The binder covers a largely nonpolar surface of an SSI family serine proteinase inhibitor from Allokutzneria, where several strands meet the adjoining loops. It is a nanobody of 122 residues, numbered sequentially along the chain rather than by an antibody scheme. All structures are computed, and every effect described rests on a prediction of interface quality, not on measurement.

Target sequence: MLRNRLPGLVLTVGAVVFSLTPTPAVAETATGAPSVLALSVADEREGTPARRVTLTCDPTGGNHPFAGPACLQLAKVEGNFTRLNVGLDPHCTKEYAPRTVTAHGFWRGTRITHRATYANGCLAEARTDAVFRF

Starting design: QVQLVESGGGLVQAGGSLRLSCAASGSIANILMMGWYRQAPGKQRELVAVIMQDQEPFYADSVEGRSTISSDNAKNTVYLQLSSLKPEDTAVYYCNAFVRSARTERDYYSYWGQGTQVTVSS

Folding the sequences together gives this model.
Amino acid sequence: MLRNRLPGLVLTVGAVVFSLTPTPAVAETATGAPSVLALSVADEREGTPARRVTLTCDPTGGNHPFAGPACLQLAKVEGNFTRLNVGLDPHCTKEYAPRTVTAHGFWRGTRITHRATYANGCLAEARTDAVFRF
Amino acid sequence: QVQLVESGGGLVQAGGSLRLSCAASGSIANILMMGWYRQAPGKQRELVAVIMQDQEPFYADSVEGRSTISSDNAKNTVYLQLSSLKPEDTAVYYCNAFVRSARTERDYYSYWGQGTQVTVSS
Repeated sequence: MLRNRLPGLVLTVGAVVFSLTPTPAVAETATGAPSVLALSVADEREGTPARRVTLTCDPTGGNHPFAGPACLQLAKVEGNFTRLNVGLDPHCTKEYAPRTVTAHGFWRGTRITHRATYANGCLAEARTDAVFRF
Repeated sequence: QVQLVESGGGLVQAGGSLRLSCAASGSIANILMMGWYRQAPGKQRELVAVIMQDQEPFYADSVEGRSTISSDNAKNTVYLQLSSLKPEDTAVYYCNAFVRSARTERDYYSYWGQGTQVTVSS
């Protein structure tokens, strides 16, 4: 009778491992800079107050009604408002009803100060796509 | 080098109030914009409030009427007062600022704080 099989060695498995998970670090570089832009639109013929919104990008937000499209359109021109739809040939009337747009703030760490006046709203919307559509 | 440090977070009952602070330190010539963002579990970081030179303060719709952003320029500090707190305000709150260095740099750089936890219990 061979009874000298050793029972399996008792593993002392009592280690409760408390893992300390580090909190994710907040981005601290200029490459992680948000975009925050104060935008305005004024129809000068109307004598009405300028319409104003705040647009954020990276992350997308603010109270801009078309924030997503506006952020994408600005990204295509690297935040250079003067390059928005510059090659477009819009079919607009020649009515003179000037619309003035402004932008102030930051695009991905670059300070923005922009002002432009278009001969009418059709041109303004065609040249600026969603960015000043509010 | 510029550093942002948030404080004033914690656990609070629904309907309560908190005042968050963000102090900027280091070689600072000017701070053009400071703001507060928040990130709730499973959500993207979102803007809460921002104060920018020569502009009216902006508030996200979710906190408008329940929050006030203000600054103390002598201390390079921005505050966010939150009142009538709700469980959905539970998030990590981050300070962001655009700062021009006092050195020879001419551009603004963006800085983030480490975040402060706000937890609102029912």

Each candidate is made from, and compared with, the template, which is the best design up to that point. Substitutions are always in the binder.

## Candidate 1: Ser110→Asp

Ser110, in CDR3, rests against target Ala33. In the prediction, Ser110→Asp seems to hurt binding badly. No reliable arrangement of the complex emerges, perhaps because a carboxylate is costly to bury beside an alanine methyl group. The starting design remains the template.

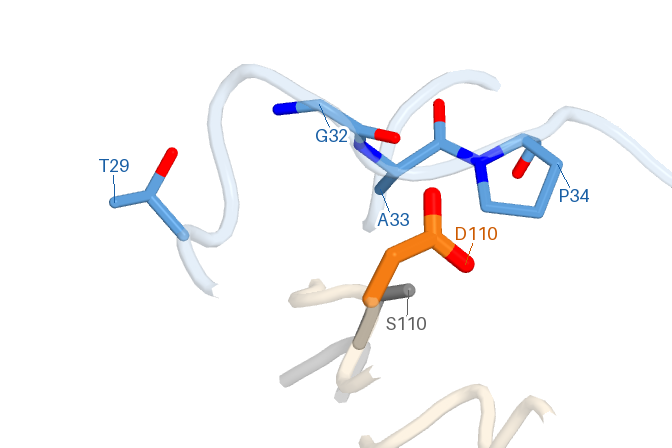
Ser110→Asp near target Thr29, Gly32, Ala33 and Pro34, with the old side chain gray, the new one orange and the target's residues blue. Here and below, any dashes link polar atoms that lie close in one sampled model; the text counts only contacts that most of the models share.

## Candidate 2: Met52→His

Met52, in CDR2, only grazes target Val36, His104 and Gly105. The computed outcome of Met52→His is a large loss of binding, and the nanobody can no longer be placed with confidence. A rigid, polar ring probably fits this spot less well than a flexible, nonpolar chain. Met52 is retained.

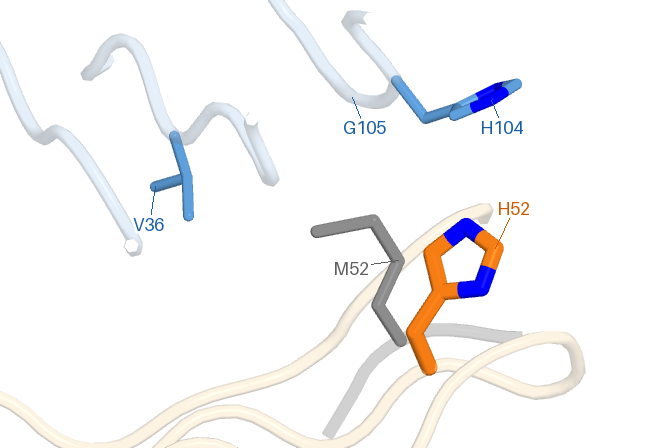
Met52→His beside target Val36, His104 and Gly105.

## Candidate 3: Tyr108→Arg

Tyr108, in CDR3, lies against target Phe106. Tyr108→Arg severely compromises predicted affinity, leaving the binding geometry uncertain. Arginine brings a long, positively charged chain toward target Arg111, so repulsion is one possible cause. The template is unchanged.

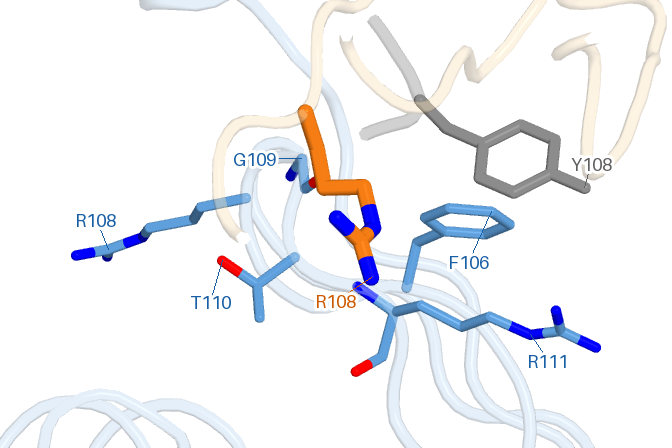
Tyr108→Arg with target Phe106, Arg108, Gly109, Thr110 and Arg111.

## Candidate 4: Tyr108→Val

Here the same tyrosine, with its ring on target Phe106, gives way to valine. Tyr108→Val is expected to strengthen the complex. Valine makes only glancing contact with target Phe106 and Gly109, but the nanobody settles differently, bringing framework Tyr37 onto target Pro59 and binder Val50 onto target Val36. The benefit probably comes from removing bulk, which lets other parts of the interface close. This candidate becomes the template.

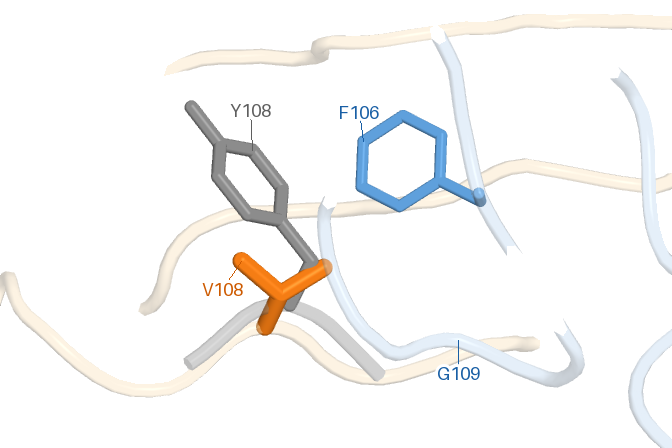
Tyr108→Val next to target Phe106 and Gly109.

## Candidate 5: Ser110→Ala

Binder Ser110 still sits on target Ala33, and alanine removes only its hydroxyl. The Ser110→Ala substitution reduces modelled affinity. The Ala33 contact survives as the nanobody moves. Binder Met52 gains target Val36, while binder Phe98 gains target Ala33 and leaves Gly109. These exchanges do not clearly explain the loss, though the hydroxyl may help shape CDR3. Serine stays.

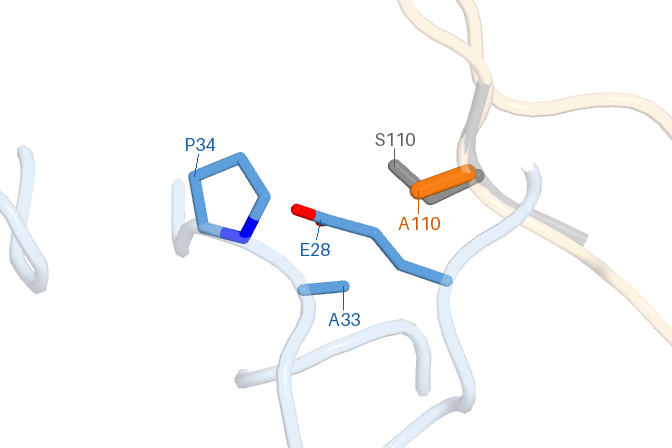
Ser110→Ala with target Glu28, Ala33 and Pro34.

## Candidate 6: Phe58→Leu

Phe58, in CDR2, lies across target Thr54, Gly62 and Asn63. By computation, Phe58→Leu seems to hurt binding greatly. The complex has no dependable geometry, which suggests that this particular template relies on the broad aromatic ring to hold that edge of the interface. The substitution is not carried forward.

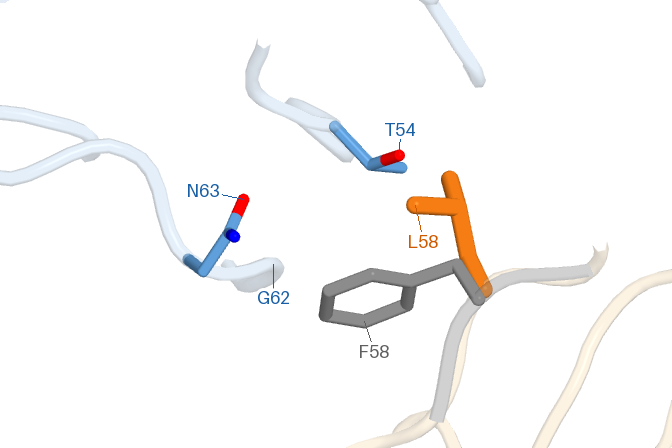
Phe58→Leu near target Thr54, Gly62 and Asn63.

## Candidate 7: Leu32→Asp and Phe98→Leu

Leu32, in CDR1, touches target Phe106, and Phe98, in CDR3, spans target Pro34, Phe106 and Gly109. The predicted outcome of Leu32→Asp with Phe98→Leu is a gain in binding. Asp32 keeps the Phe106 contact, and Leu98 keeps Phe106 and Gly109 but gives up Pro34. The nanobody repositions, and its Met52 now presses on target Val36 and Gly105.

A smaller side chain at 98 may allow closer seating, and an acid at 32 may suit the nearby target Arg111, although no salt bridge appears. Neither substitution is tested alone, so the credit cannot be assigned. Both enter the template.

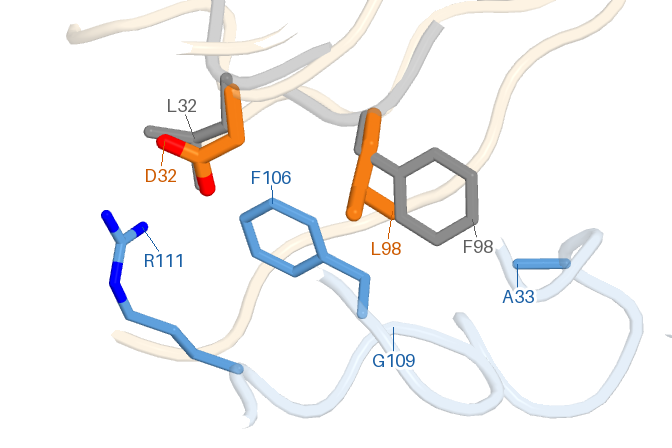
Leu32→Asp and Phe98→Leu with target Ala33, Phe106, Gly109 and Arg111.

## Candidate 8: Asp32→Gln and Asn96→Met

Binder Asp32 contacts target Phe106, and Asn96, in CDR3, contacts target Pro34. Together, Asp32→Gln and Asn96→Met sharply compromise computed affinity. Both new residues keep those partners, and Gln32 adds a hydrogen bond to target Arg111. Other contacts form too, including a backbone hydrogen bond between binder Arg106 and target Arg111.

However, binder Tyr37 loses target Pro34 and Pro59, and binder Met52 loses target Val36. The longer methionine might crowd Pro34, or the lost charge at 32 might matter, but the pair cannot be separated. Neither is kept.

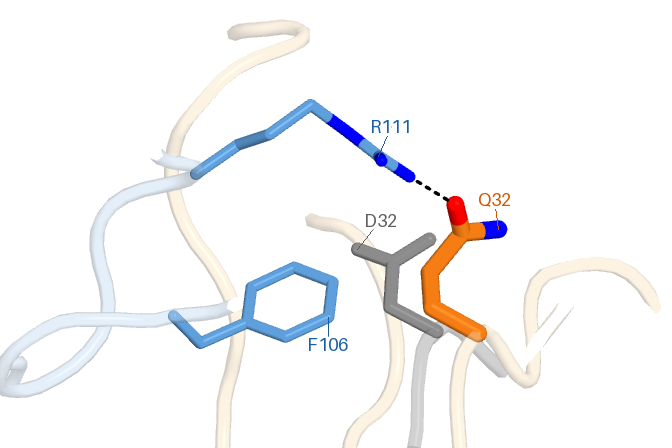
Asp32→Gln beside target Phe106 and Arg111.

## Candidate 9: Gln53→Arg

Gln53, in CDR2, brushes target Arg111. Gln53→Arg is expected to weaken the complex. The new arginine finds no lasting partner, plausibly because like charges keep it away from Arg111. Binder Arg106 meets target Thr110 and the Arg111 backbone, and binder Val108 gains target Phe106. Meanwhile binder Tyr37, Met52 and Leu98 come away from target Pro59, Gly105 and Gly109, respectively. The template keeps Gln53.

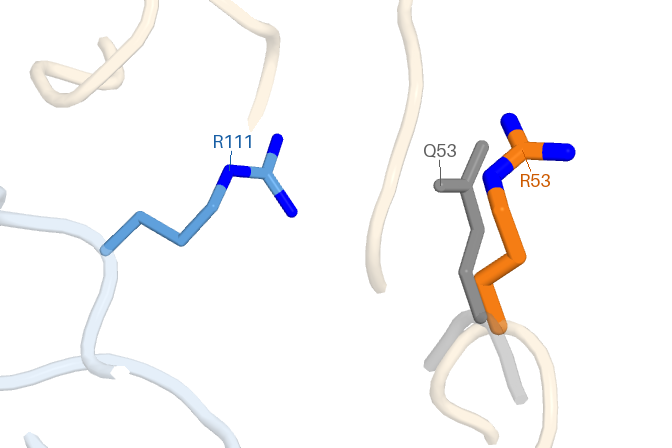
Gln53→Arg near target Arg111.

## Candidate 10: Leu98→Ile

Binder Leu98 rests on target Phe106 and Gly109. The Leu98→Ile substitution greatly reduces predicted affinity. Isoleucine holds Phe106 but misses Gly109, and as the nanobody shifts, its Met52 loses target Gly105. The two side chains are isomers, so shape is the likely issue: isoleucine branches at the β-carbon, next to the backbone, whereas leucine and the original phenylalanine carry their bulk farther out. Leu98 is retained.

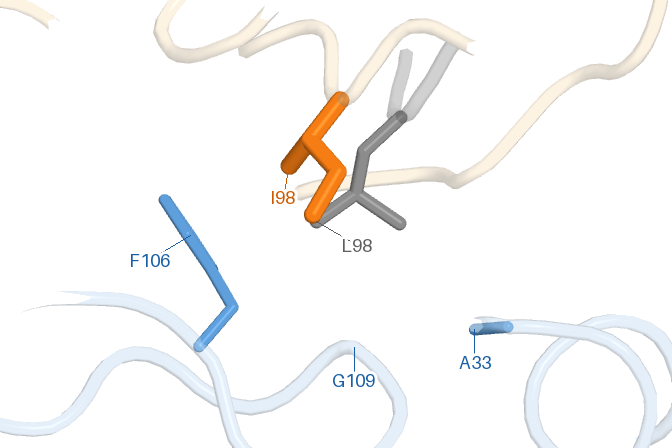
Leu98→Ile with target Ala33, Phe106 and Gly109.

## Candidate 11: Ser110→Gln

Glutamine is a longer, neutral polar replacement for binder Ser110, which still touches target Ala33. Ser110→Gln seems to hurt modelled binding severely, and no trustworthy complex is obtained. Aspartate and glutamine both disrupt the site, while alanine costs less, so space beside this target loop is probably tight. The template stands.

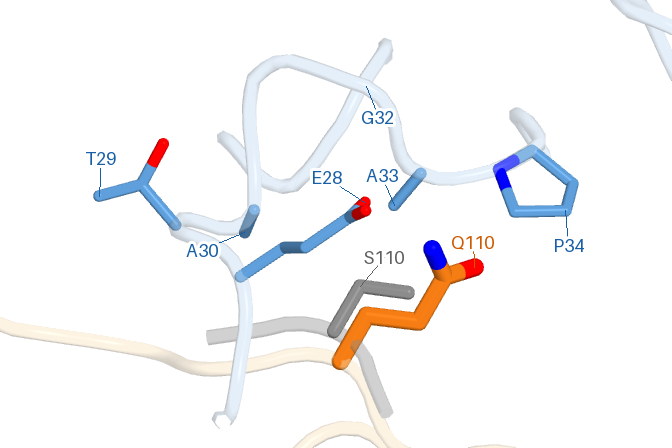
Ser110→Gln among target Glu28, Thr29, Ala30, Gly32, Ala33 and Pro34.

## Candidate 12: Leu98→Val

Valine shortens the side chain through which binder Leu98 reaches target Phe106 and Gly109. The predicted outcome of Leu98→Val is a large loss of binding, with the nanobody's position left unresolved. Valine is β-branched like isoleucine and smaller still, consistent with a need for nonpolar bulk farther from the backbone. Leucine stays.

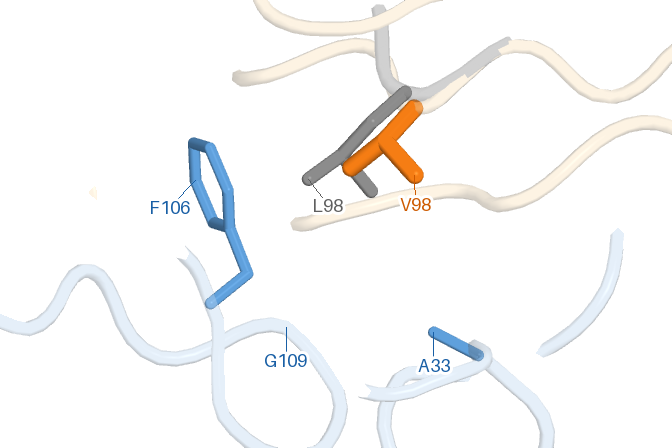
Leu98→Val near target Ala33, Phe106 and Gly109.

## Candidate 13: Met52→Leu and Ser110→Ala

In this template, binder Met52 lies on target Val36, Gly105 and Phe106, and binder Ser110 on target Ala33. Combining Met52→Leu with Ser110→Ala heavily compromises computed affinity. Ala110 keeps its contact, but Leu52 no longer reaches Gly105. The nanobody moves, with its Gln1 hydrogen bonding to the target Ala25 backbone and its Arg106 engaging target Thr110 and Arg111. Binder Tyr37, Val50 and Asn96 lose target Pro59, Val36 and Pro34, respectively.

Ser110→Ala is unfavorable alone on an earlier template, so leucine's shorter reach may be only part of the cause. Both substitutions are dropped.

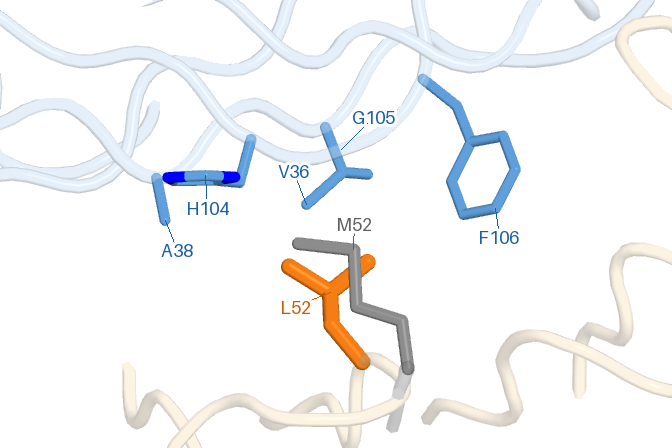
Met52→Leu with target Val36, Ala38, His104, Gly105 and Phe106.

## Candidate 14: Met52→Thr and Tyr111→Arg

Binder Met52 covers target Val36, Gly105 and Phe106, while Tyr111, in CDR3, leans on target Glu28. Met52→Thr with Tyr111→Arg is expected to weaken the complex greatly. No credible placement results, even though arginine could in principle pair with the glutamate. Threonine is probably too short and polar to replace methionine, but either substitution could be responsible. The template does not change.

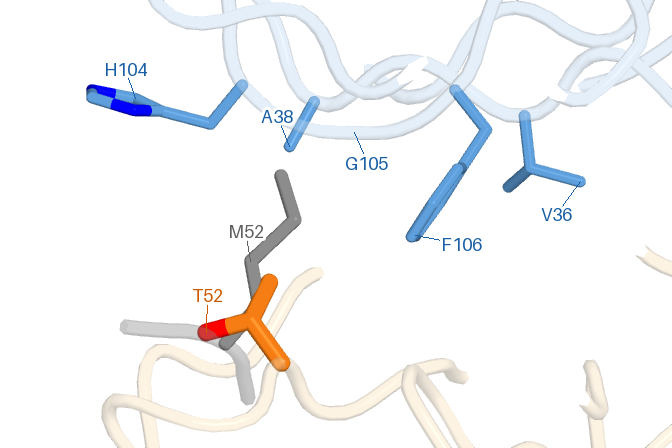
Met52→Thr with target Val36, Ala38, His104, Gly105 and Phe106.

## Candidate 15: Phe58→Leu

Binder Phe58 still contacts target Thr54, Gly62 and Asn63, in a template that now carries Asp32 and Leu98. The Phe58→Leu substitution enhances predicted affinity. Leucine moves to target Ala38 as the nanobody reseats. New hydrogen bonds link binder Gln53 to target Arg111, through the backbone, and framework Asp61 to target Asn63. Binder Gln55 gains target His104, while binder Val50 leaves target Val36.

The same substitution is strongly unfavorable in candidate 6. The intervening changes at 32 and 98 probably position the nanobody so that a smaller residue at 58 permits a better fit, which shows how much an effect can depend on its background. This candidate becomes the template.

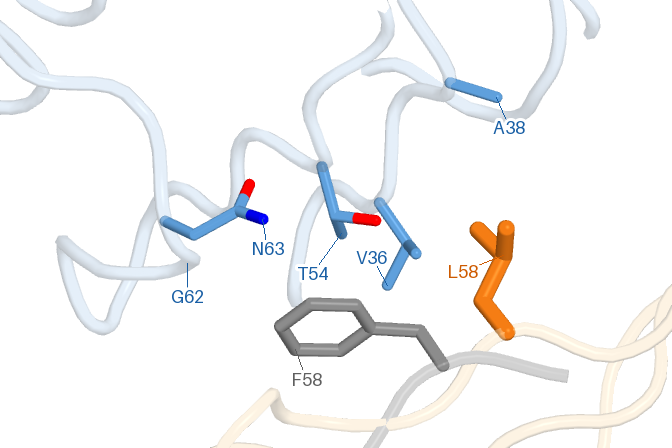
Phe58→Leu with target Val36, Ala38, Thr54, Gly62 and Asn63.

## Candidate 16: Val108→Tyr

Binder Val108 now nestles against target Ala30, and their backbones share a hydrogen bond. In the prediction, restoring the original residue with Val108→Tyr seems to hurt binding badly. Tyrosine leaves Ala30 for target Phe106, Gly109 and Arg111, hydrogen bonding to the last two. Binder Asp32 forms a salt bridge with target Arg111, binder Arg106 bonds to that residue's backbone, and binder Leu58 gains target Thr54.

Despite these additions, binder Asp32, Tyr37 and Met52 lose target Phe106, Pro59 and Val36, respectively. The large ring appears to draw the nanobody toward target Arg111 at the expense of nonpolar packing. Val108 is retained.

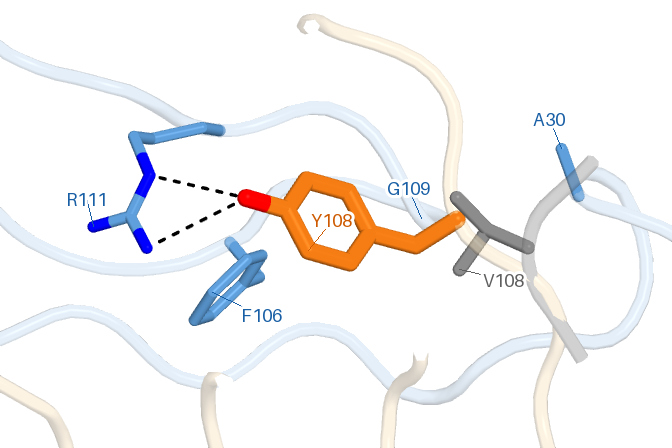
Val108→Tyr with target Ala30, Phe106, Gly109 and Arg111.

## Candidate 17: Glu56→Met and Val108→Tyr

Glu56, in CDR2, has no persistent target partner, while binder Val108 holds target Ala30 by packing and a backbone hydrogen bond. The computed outcome of Glu56→Met with Val108→Tyr is a large loss of binding. Met56 also stays clear of the target. Tyr108 makes the same contacts as in candidate 16, and binder Asp32 and Arg106 again engage target Arg111. Binder Asp32, Met33 and Tyr37 lose target Phe106, Val36 and Pro59, respectively. Tyrosine alone suffices for a large loss, and methionine does not rescue it. Neither is adopted.

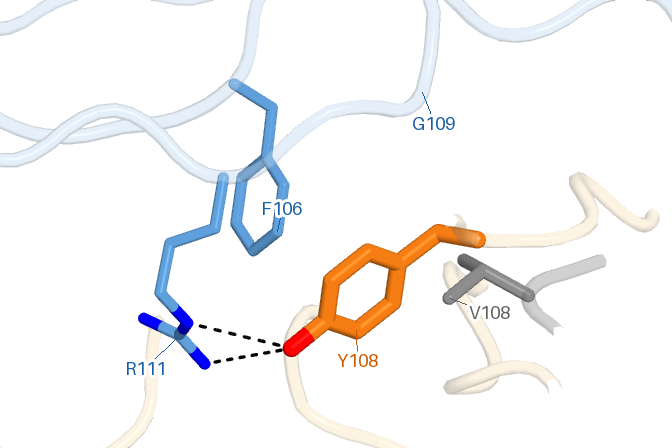
Val108→Tyr beside target Phe106, Gly109 and Arg111.

## The final design

Candidate 15 is the best design overall, carrying Leu32→Asp, Phe58→Leu, Phe98→Leu and Tyr108→Val. Its interface is modelled with confidence, and it is predicted to bind far better than the starting design.

Final sequence: QVQLVESGGGLVQAGGSLRLSCAASGSIANIDMMGWYRQAPGKQRELVAVIMQDQEPLYADSVEGRSTISSDNAKNTVYLQLSSLKPEDTAVYYCNALVRSARTERDVYSYWGQGTQVTVSS

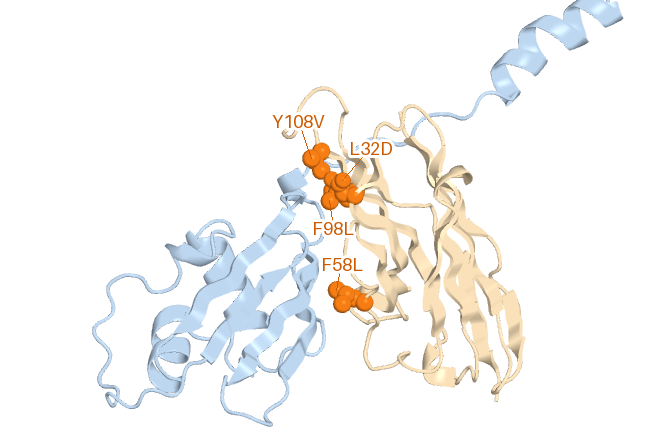
The final complex, with the target pale blue, the binder pale orange and the side chains that differ from the start as orange spheres.

## What the predictions favor

The predictions favor close packing around target Phe106 and Val36. Binder Asp32, Met33, Met52 and Leu98 all meet Phe106, and both methionines also cover Val36. Position 52 appears to prefer a long, flexible, nonpolar chain, although only histidine is tested there in isolation. Position 98 favors leucine over β-branched residues.

Along the target loop from Ala27 to Pro34, the predictions favor compact binder residues: valine at 108 against target Ala30, and serine at 110 against target Ala33, with backbone hydrogen bonds to target Ala30 and Glu28. Binder Tyr37, Asn96 and Trp112 gather around target Pro34, and Tyr37 also reaches target Pro59. Toward the other edge, binder Leu47 rests on target Thr56, and binder Gln53, Gln55 and Asp61 provide hydrogen bonds. Leucine is favored at binder position 58, but only with Asp32 and Leu98 in place.

The predictions argue against tyrosine at 108, arginine at 53 or 108, and any of the tested replacements for Ser110. Extra polar contacts are no guarantee of improvement. Every candidate that gains the backbone bond from binder Arg106 to target Arg111 also loses binder Tyr37's contact with target Pro59 and is predicted to bind less well, so that trade is one to avoid.